The surface in question was a mostly helical face of Cmr5, a type III-B CRISPR module-associated protein from a Candidatus Bathyarchaeota archaeon. It mixed aromatic and charged side chains, with a short loop between helices.

The target sequence was: MSLKKMEKSGNSKFVDPRLLSNVFQHILSRRFADAERSIDELEVKIRERGYSEFASGFICALKGIVLMYRAGEQDTFISKLDLNNASMLKRYYREFLEHSKNKLHADYDCGYFSALAEFVHFALKNVDKKG

The binder, a nanobody numbered sequentially along its chain, began as: QVQLVESGGGLVQAGGSLRLSCAASGFTHDILTMAWYRQAPGKEREWVAAILLIVNLKKYADSVKGRFTISRDNAKNTVYLQMNSLKPEDTAVYYCYVKDDDKYWGQGTQVTVSA

Structure prediction before any mutation:
């Protein structure tokens, strides 16, 4: 037990983890209207803390995930994602996380990839619970 | 074995076009990101373009925006770089790059743009 200082750049401190988890739970339960409302609440809280390109990208990715699941589009991230394949989810998580920290990306893209990483990480934790 | 094989390089006059291909083989799973780099004589290797295949996100260096287009075929293991309005400063060896668990580079293909 110690006073925990999070030195991670732009992660759980950026957004309320419970609100984010709630967004993902709604998406995976196909409660898309609830997911959209939760994303709007998250966006409001983020804007109260000031605008950033990272935040804009993060929110855009969350909205994009909802849209992709609702629409069922082919050749998208969602159409290729197997929520029961832990190995695939770990690889996607690692890739998205690396992109979120890549100096060659604009801050908007870093935020976009950070949200994708969080979603896949949430999905991965659900696979572990099925074991 | 994992291989990246570039093709399509050559000599072209300024204002002309070339299409590079990068064929990937030997990977045991889907490739998530492919990129093009280039290296001119006496210069450091520089990033040109990338495609994150699973989300179809395409990014370009400022020096090539509007002139170069990265794309893929539906087989997913071949990526193209369409290079239009070529300039002498585009002269370089062009390399395909994949980062997966390890970093993989192709052997390179020479592009020479004459005045």
């Amino acid at each position: 037990m110690s006073l925990k200082k999070m030195e991670k750049s732009g992660n759980s401190k950026f957004v309320d983890p419970r609100l984010l988890s709630n967004v993902f739970q709604h998406i995976l339960s196909r409660r898309f209207a609830d997911a959209e409302r939760s994303i709007d609440e998250l966006e409001v809280k983020i804007r109260e803390r000031g605008y950033s390109e990272f935040a804009s990208g993060f929110i855009c990715a969350l909205k994009g995930i909802v849209l992709m699941y609702r629409a069922g589009e082919q050749d998208t991230f969602i159409s290729k994602l197997d929520l029961n394949n832990a190995s695939m989810l770990k690889r996607y998580y690692r890739e998205f996380l690396e992109h979120s920290k890549n100096k060659l990306h604009a801050d908007y893209d870093c935020g976009y990839f950070s949200a994708l990483a969080e979603f896949v990480h949430f999905a991965l934790k659900n696979v572990d619970k099925k074991g | 074995q994992v291989q990246l094989v570039e093709s399509g390089g050559g000599l072209v006059q300024a204002g002309g076009s070339l299409r590079l291909s990068c064929a990937a083989s030997g990977f045991t799973h889907d490739i998530l990101t492919m990129a093009w780099y280039r290296q001119a004589p006496g210069k450091e290797r520089e990033w040109v373009a990338a495609i994150l295949l699973i989300v179809n996100l395409k990014k370009y260096a400022d020096s090539v925006k509007g002139r170069f287009t990265i794309s893929r075929d539906n087989a997913k293991n071949t990526v193209y770089l369409q290079m239009n309005s070529l300039k002498p400063e585009d002269t370089a060896v062009y390399y395909c790059y994949v980062k997966d668990d390890d970093k993989y580079w192709g052997q390179g293909t020479q592009v020479t743009v004459s005045a």

Every structure and binding change here was predicted by computer, and none was observed in the laboratory. Each design was built on the best so far, the parent sequence, and compared with it.

We began with glutamine in place of Asp30 in the binder's CDR1 and tyrosine in place of Leu53 in CDR2. The starting binder could not be placed reliably on the target, so neither old residue had known partners. For this design, predicted association was disfavored relative to the parent sequence. Its position stayed uncertain too, leaving no contacts to explain why.

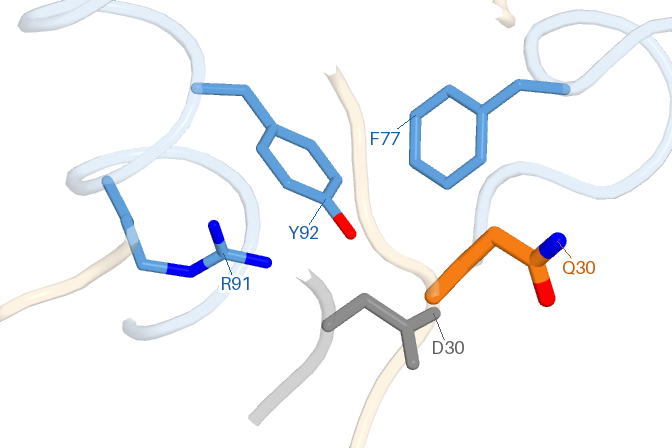
Glutamine in place of Asp30 near the target's Phe77, Arg91 and Tyr92, with the old side chain gray, the new one orange and target residues blue. Only one of the repeated predictions is pictured each time, with dashes for its possible hydrogen bonds; the text counts only contacts that most of the models share.

Next came methionine in place of Asp30 and phenylalanine in place of Leu32, both in CDR1 and without known partners. The computed strength of binding shrank. These greasier side chains brought no dependable binding mode.

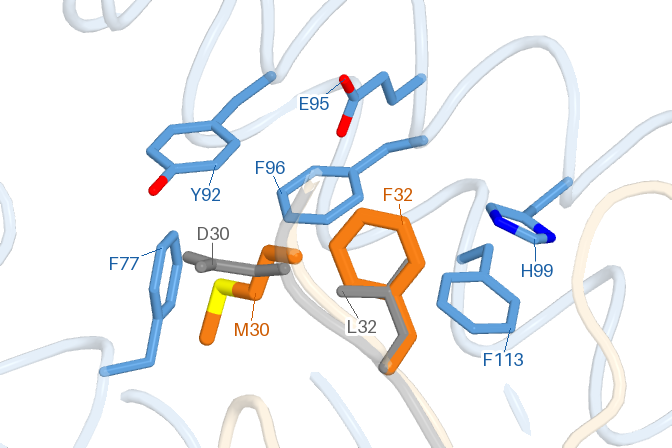
Methionine at 30 and phenylalanine at 32 near the target's Tyr92, Glu95 and Phe96, with the old binder laid onto the new pose.

Phenylalanine in place of Leu53, whose surroundings were still unknown, came on its own. In the model, it rendered the binder less sticky toward the target. The complex remained ill defined, offering no structural reason.

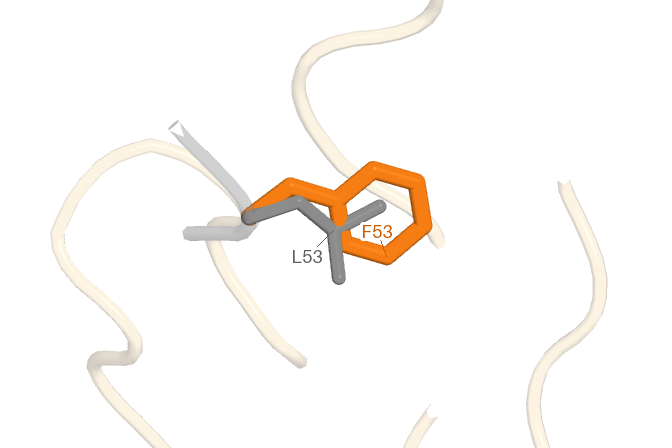
Phenylalanine in place of Leu53, with no target residue close enough to draw.

Another design paired phenylalanine in place of Leu53 with asparagine in place of CDR1's Thr33, also without assigned contacts. On this prediction, the pair would make binding weaker. No trustworthy arrangement emerged, and the starting sequence remained the parent.

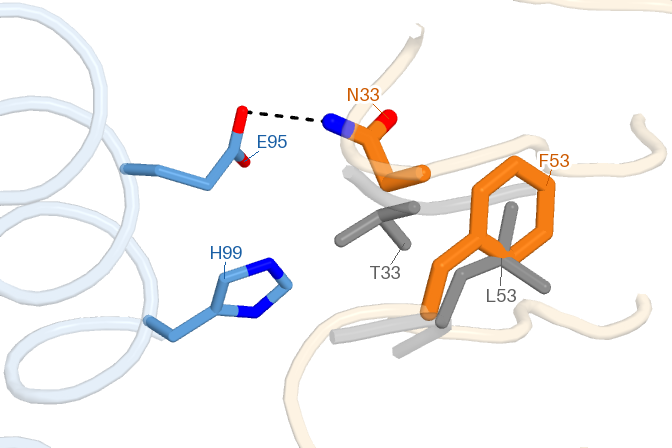
Asparagine at 33 and phenylalanine at 53, with the target's Glu95 and His99.

Then came valine in place of Leu52 and leucine in place of Ile54, two CDR2 positions with no established partners. Predicted association was favored over the parent sequence, and both edits were carried forward. The binder now had a well-defined position: Val52 lay against the target's His99 and Phe113, and Leu54 nestled among its Phe77, Tyr92 and Phe96. Both edits kept the loop hydrophobic while moving its branching, which plausibly improved the fit to these rings, though their shares could not be separated.

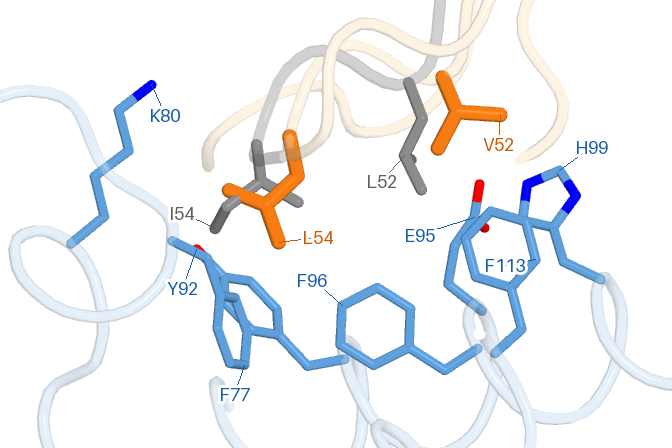
Valine at 52 and leucine at 54 among the target's Phe77, Tyr92, Phe96, His99 and Phe113.

We then had lysine in place of Leu32 and tyrosine in place of CDR2's Lys59. Leu32 had rested against the target's Tyr92 and Glu95, while Lys59 touched its His105 and formed a salt bridge with its Asp109. The modelled strength of binding shrank sharply, and the binder's position became uncertain. Burying a charge at 32 or crowding a ring into 59 could each have been responsible.

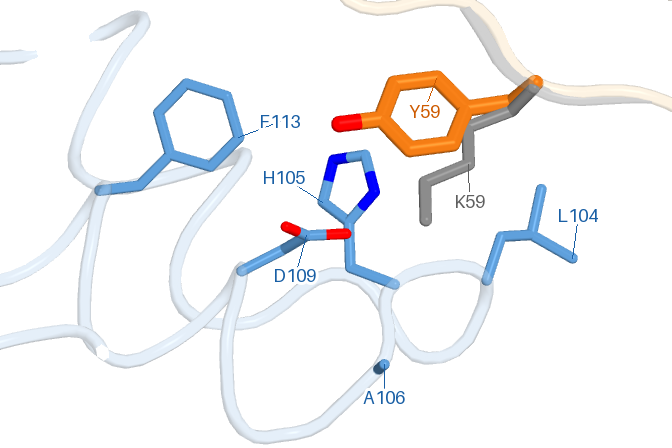
Tyrosine in place of Lys59, laid onto the earlier pose beside the target's His105, Asp109 and Phe113.

Isoleucine in place of Lys59 changed only that partner of His105 and Asp109. It rendered the binder about as sticky as before in the prediction, and the parent stayed. Ile59 still touched His105, but the salt bridge went, as did a hydrogen bond from the binder's His29 to the target's Arg91. The bridge was apparently dispensable, perhaps because exposed charges are already well satisfied by water.

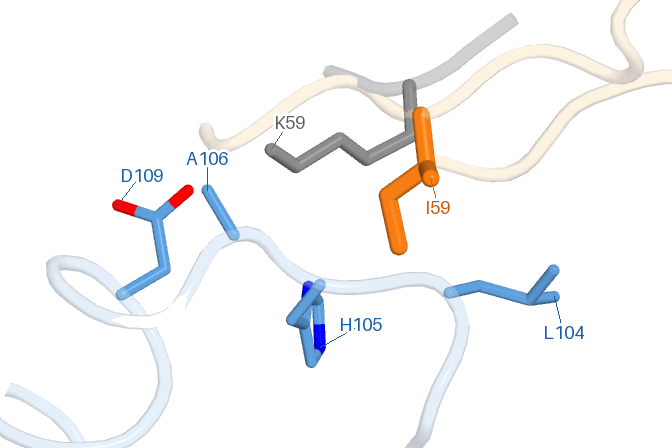
Isoleucine in place of Lys59 beside the target's Leu104, His105 and Asp109.

In CDR1 came phenylalanine in place of His29 and glutamate in place of Asp30. His29 had leaned on the target's Arg91 and hydrogen-bonded to it. Asp30 had a backbone hydrogen bond to Arg91, and both touched and hydrogen-bonded to the target's Tyr92. On this prediction, the pair would make binding much weaker. No reliable placement survived. Phenylalanine lacks histidine's polar atoms and glutamate reaches farther than aspartate, so either might have upset these bonds.

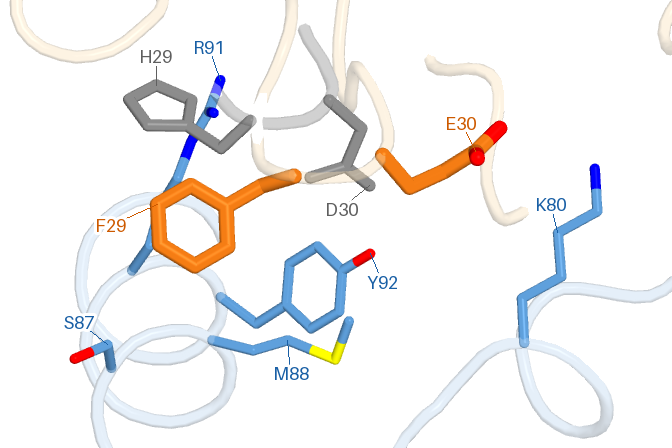
Phenylalanine at 29 and glutamate at 30 near the target's Arg91 and Tyr92.

Glycine in place of His29 came with isoleucine in place of Leu54, changing the partner of Arg91 and the residue among Phe77, Tyr92 and Phe96. Computed association was disfavored relative to the parent sequence, and the model could not settle the complex. Losing the histidine side chain, restoring the original branching at 54, or both might have accounted for it.

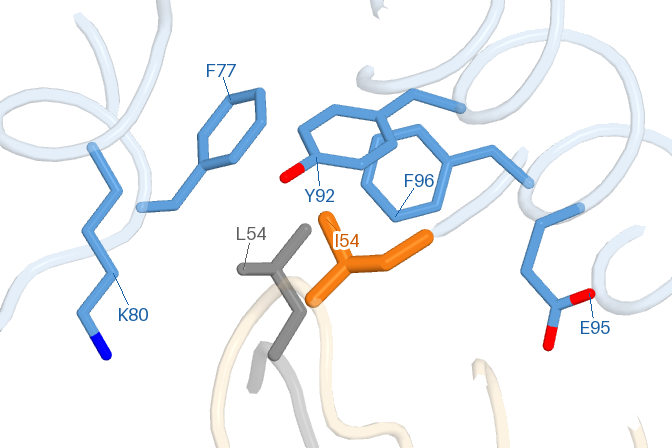
Isoleucine in place of Leu54 near the target's Phe77, Tyr92 and Phe96.

In CDR3, phenylalanine in place of Asp101 replaced a residue that had formed a salt bridge with the target's Arg94. The predicted strength of binding fell steeply, and the binding mode became doubtful. An uncharged ring probably suited this basic edge of the target poorly, although it might also have disturbed the loop itself.

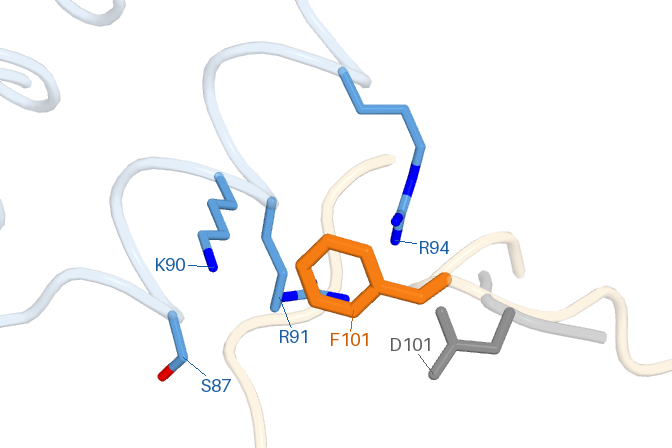
Phenylalanine in place of Asp101, laid onto the earlier pose near the target's Lys90, Arg91 and Arg94.

Leucine in place of Lys59 returned us to the residue touching His105 and paired with Asp109. In the model, it rendered the binder stickier, and this design became the parent sequence. Leu59 lay against the target's His105, Asp109 and Phe113. The binder's framework Trp47 gained contact with His105, and its Val55 traded Phe113 for Phe77. Since isoleucine had only broken even, shape seemed to matter beyond greasiness: leucine branches farther from the backbone, and it reached Phe113 where isoleucine had not.

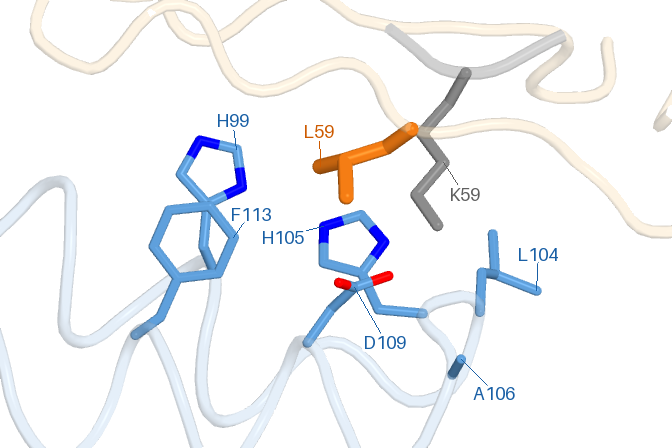
Leucine in place of Lys59 beside the target's His105, Asp109 and Phe113.

Next were phenylalanine in place of Leu54 and glutamate in place of Asp100. Leu54 had sat among its three aromatic partners, while Asp100 in CDR3 only grazed the target's Arg91. On this prediction, the edits would make binding far weaker. The binder could no longer be positioned with confidence. A rigid ring might have fitted poorly at 54, but the longer acid could not be excluded as the cause.

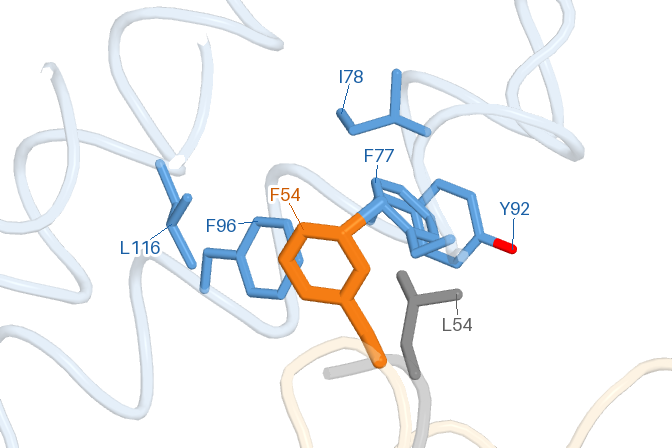
Phenylalanine in place of Leu54 among the target's Phe77, Tyr92, Phe96 and Leu116.

Alanine in place of Leu54 came with lysine in place of Leu59, altering the contacts with the aromatic trio and with His105, Asp109 and Phe113. Predicted association was disfavored relative to the parent sequence. The binder shifted, and Ala54 reached only Phe96. Lys59 regained its salt bridge and Asp30 a hydrogen bond to Tyr92, while Trp47 lost His105. Reduced nonpolar contact was the likely cost, but lysine had already trailed leucine at 59, so alanine's share was unclear.

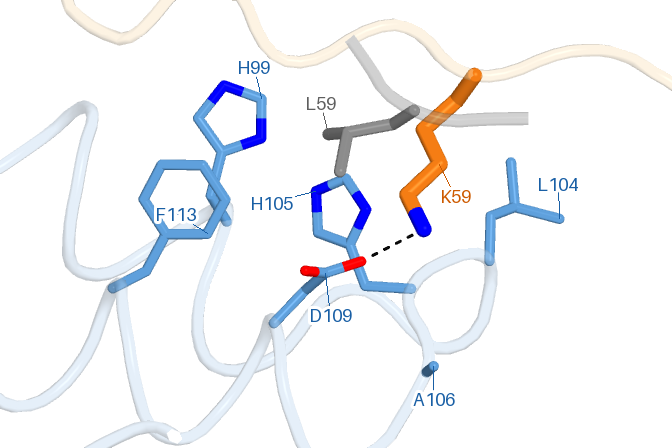
Lysine in place of Leu59 near the target's His105, Asp109 and Phe113.

Arginine in place of Leu54 was a single edit to the residue facing Phe77, Tyr92 and Phe96. The expected strength of binding shrank greatly, and no credible docking remained. A long, charged side chain presumably paid heavily for shedding water in this hydrophobic cluster.

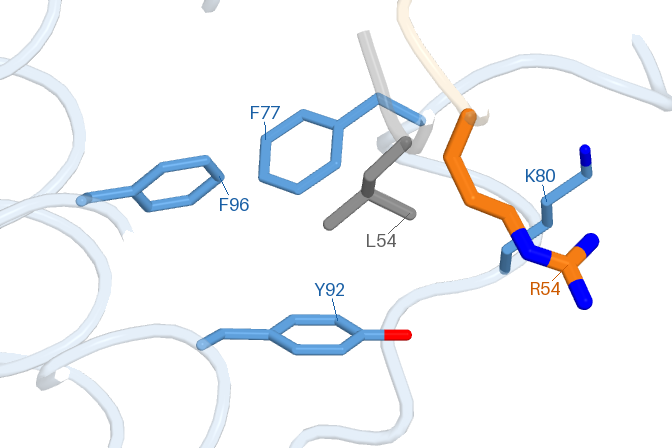
Arginine in place of Leu54, laid onto the earlier pose near the target's Phe77, Lys80, Tyr92 and Phe96.

Elsewhere in CDR2 came tyrosine in place of Leu57, which had lain against the target's Tyr112 and Phe113. It rendered the binder much stickier in the prediction and was carried forward. Tyr57 kept both partners and added contact and a hydrogen bond with the target's Asp109, while Val55 recovered Phe113. Tyrosine likely suited this border between aromatic and acidic surface, offering a ring to one and a hydroxyl to the other.

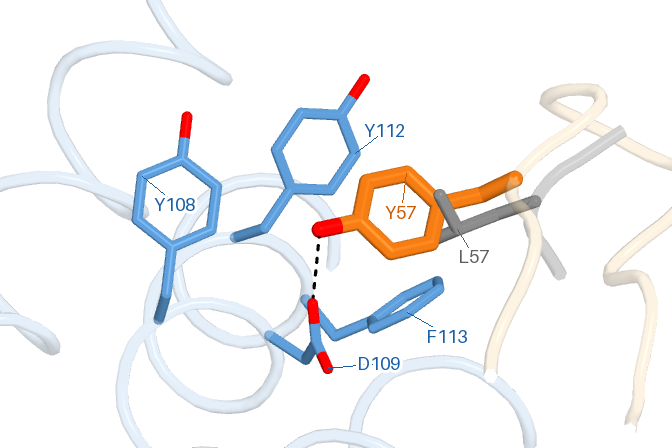
Tyrosine in place of Leu57 beside the target's Asp109, Tyr112 and Phe113.

Tryptophan in place of Leu54 again changed the residue among Phe77, Tyr92 and Phe96. On this prediction, it would make binding weaker, so leucine stayed. Trp54 kept all three partners, added the target's Ile78, Leu81 and Leu116, and hydrogen-bonded to the backbone of Phe77. Those extra contacts did not explain the decline, though fitting so large a ring might have cost strain.

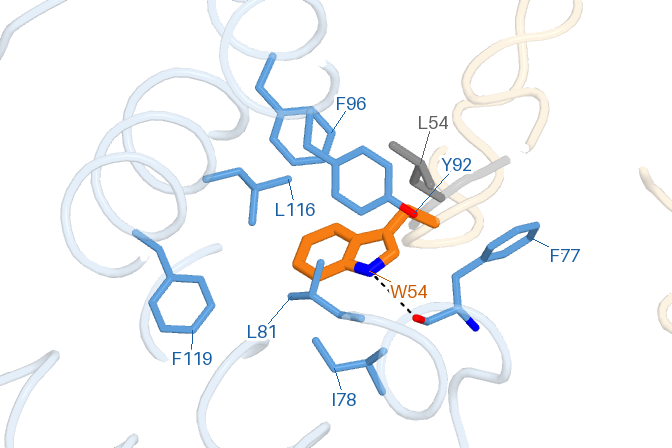
Tryptophan in place of Leu54 among the target's Phe77, Ile78, Leu81, Tyr92, Phe96 and Leu116.

The best design overall thus carried Val52, Leu54, Tyr57 and Leu59. It had a confidently modelled interface and was predicted to bind far better than the start.

Its sequence was: QVQLVESGGGLVQAGGSLRLSCAASGFTHDILTMAWYRQAPGKEREWVAAIVLLVNYKLYADSVKGRFTISRDNAKNTVYLQMNSLKPEDTAVYYCYVKDDDKYWGQGTQVTVSA

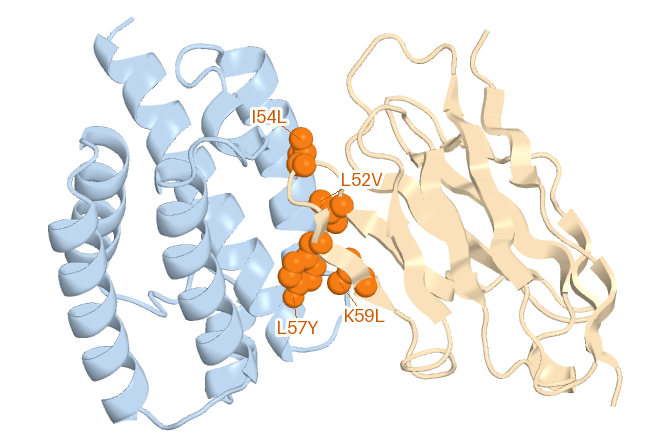
The whole final complex, with the target pale blue, the binder pale orange and side chains differing from the start as orange spheres.

What the predictions favored against this target was a closely fitted, largely hydrophobic CDR2. That meant valine at 52 against His99 and Phe113, leucine at 54 among Phe77, Tyr92 and Phe96, and the original Val55 reaching Phe77, Phe96, Phe113 and Leu116. Position 57 did best with a ring that could also hydrogen-bond to Asp109, and 59 with leucine, even at the price of a salt bridge.

Around that core, the binder's His29, Asp30 and Leu32 met the target's Arg91, and its Trp47 covered Leu104 and His105. Its Thr33 hydrogen-bonded to Glu95 and His99, and its Lys99 paired with Glu98. The predictions favored leaving CDR1 alone, though it was edited only in combinations, and argued against arginine or tryptophan at 54 and phenylalanine at 101. They rewarded side chains whose shape and polarity matched their neighbors, and extra contacts alone were not enough.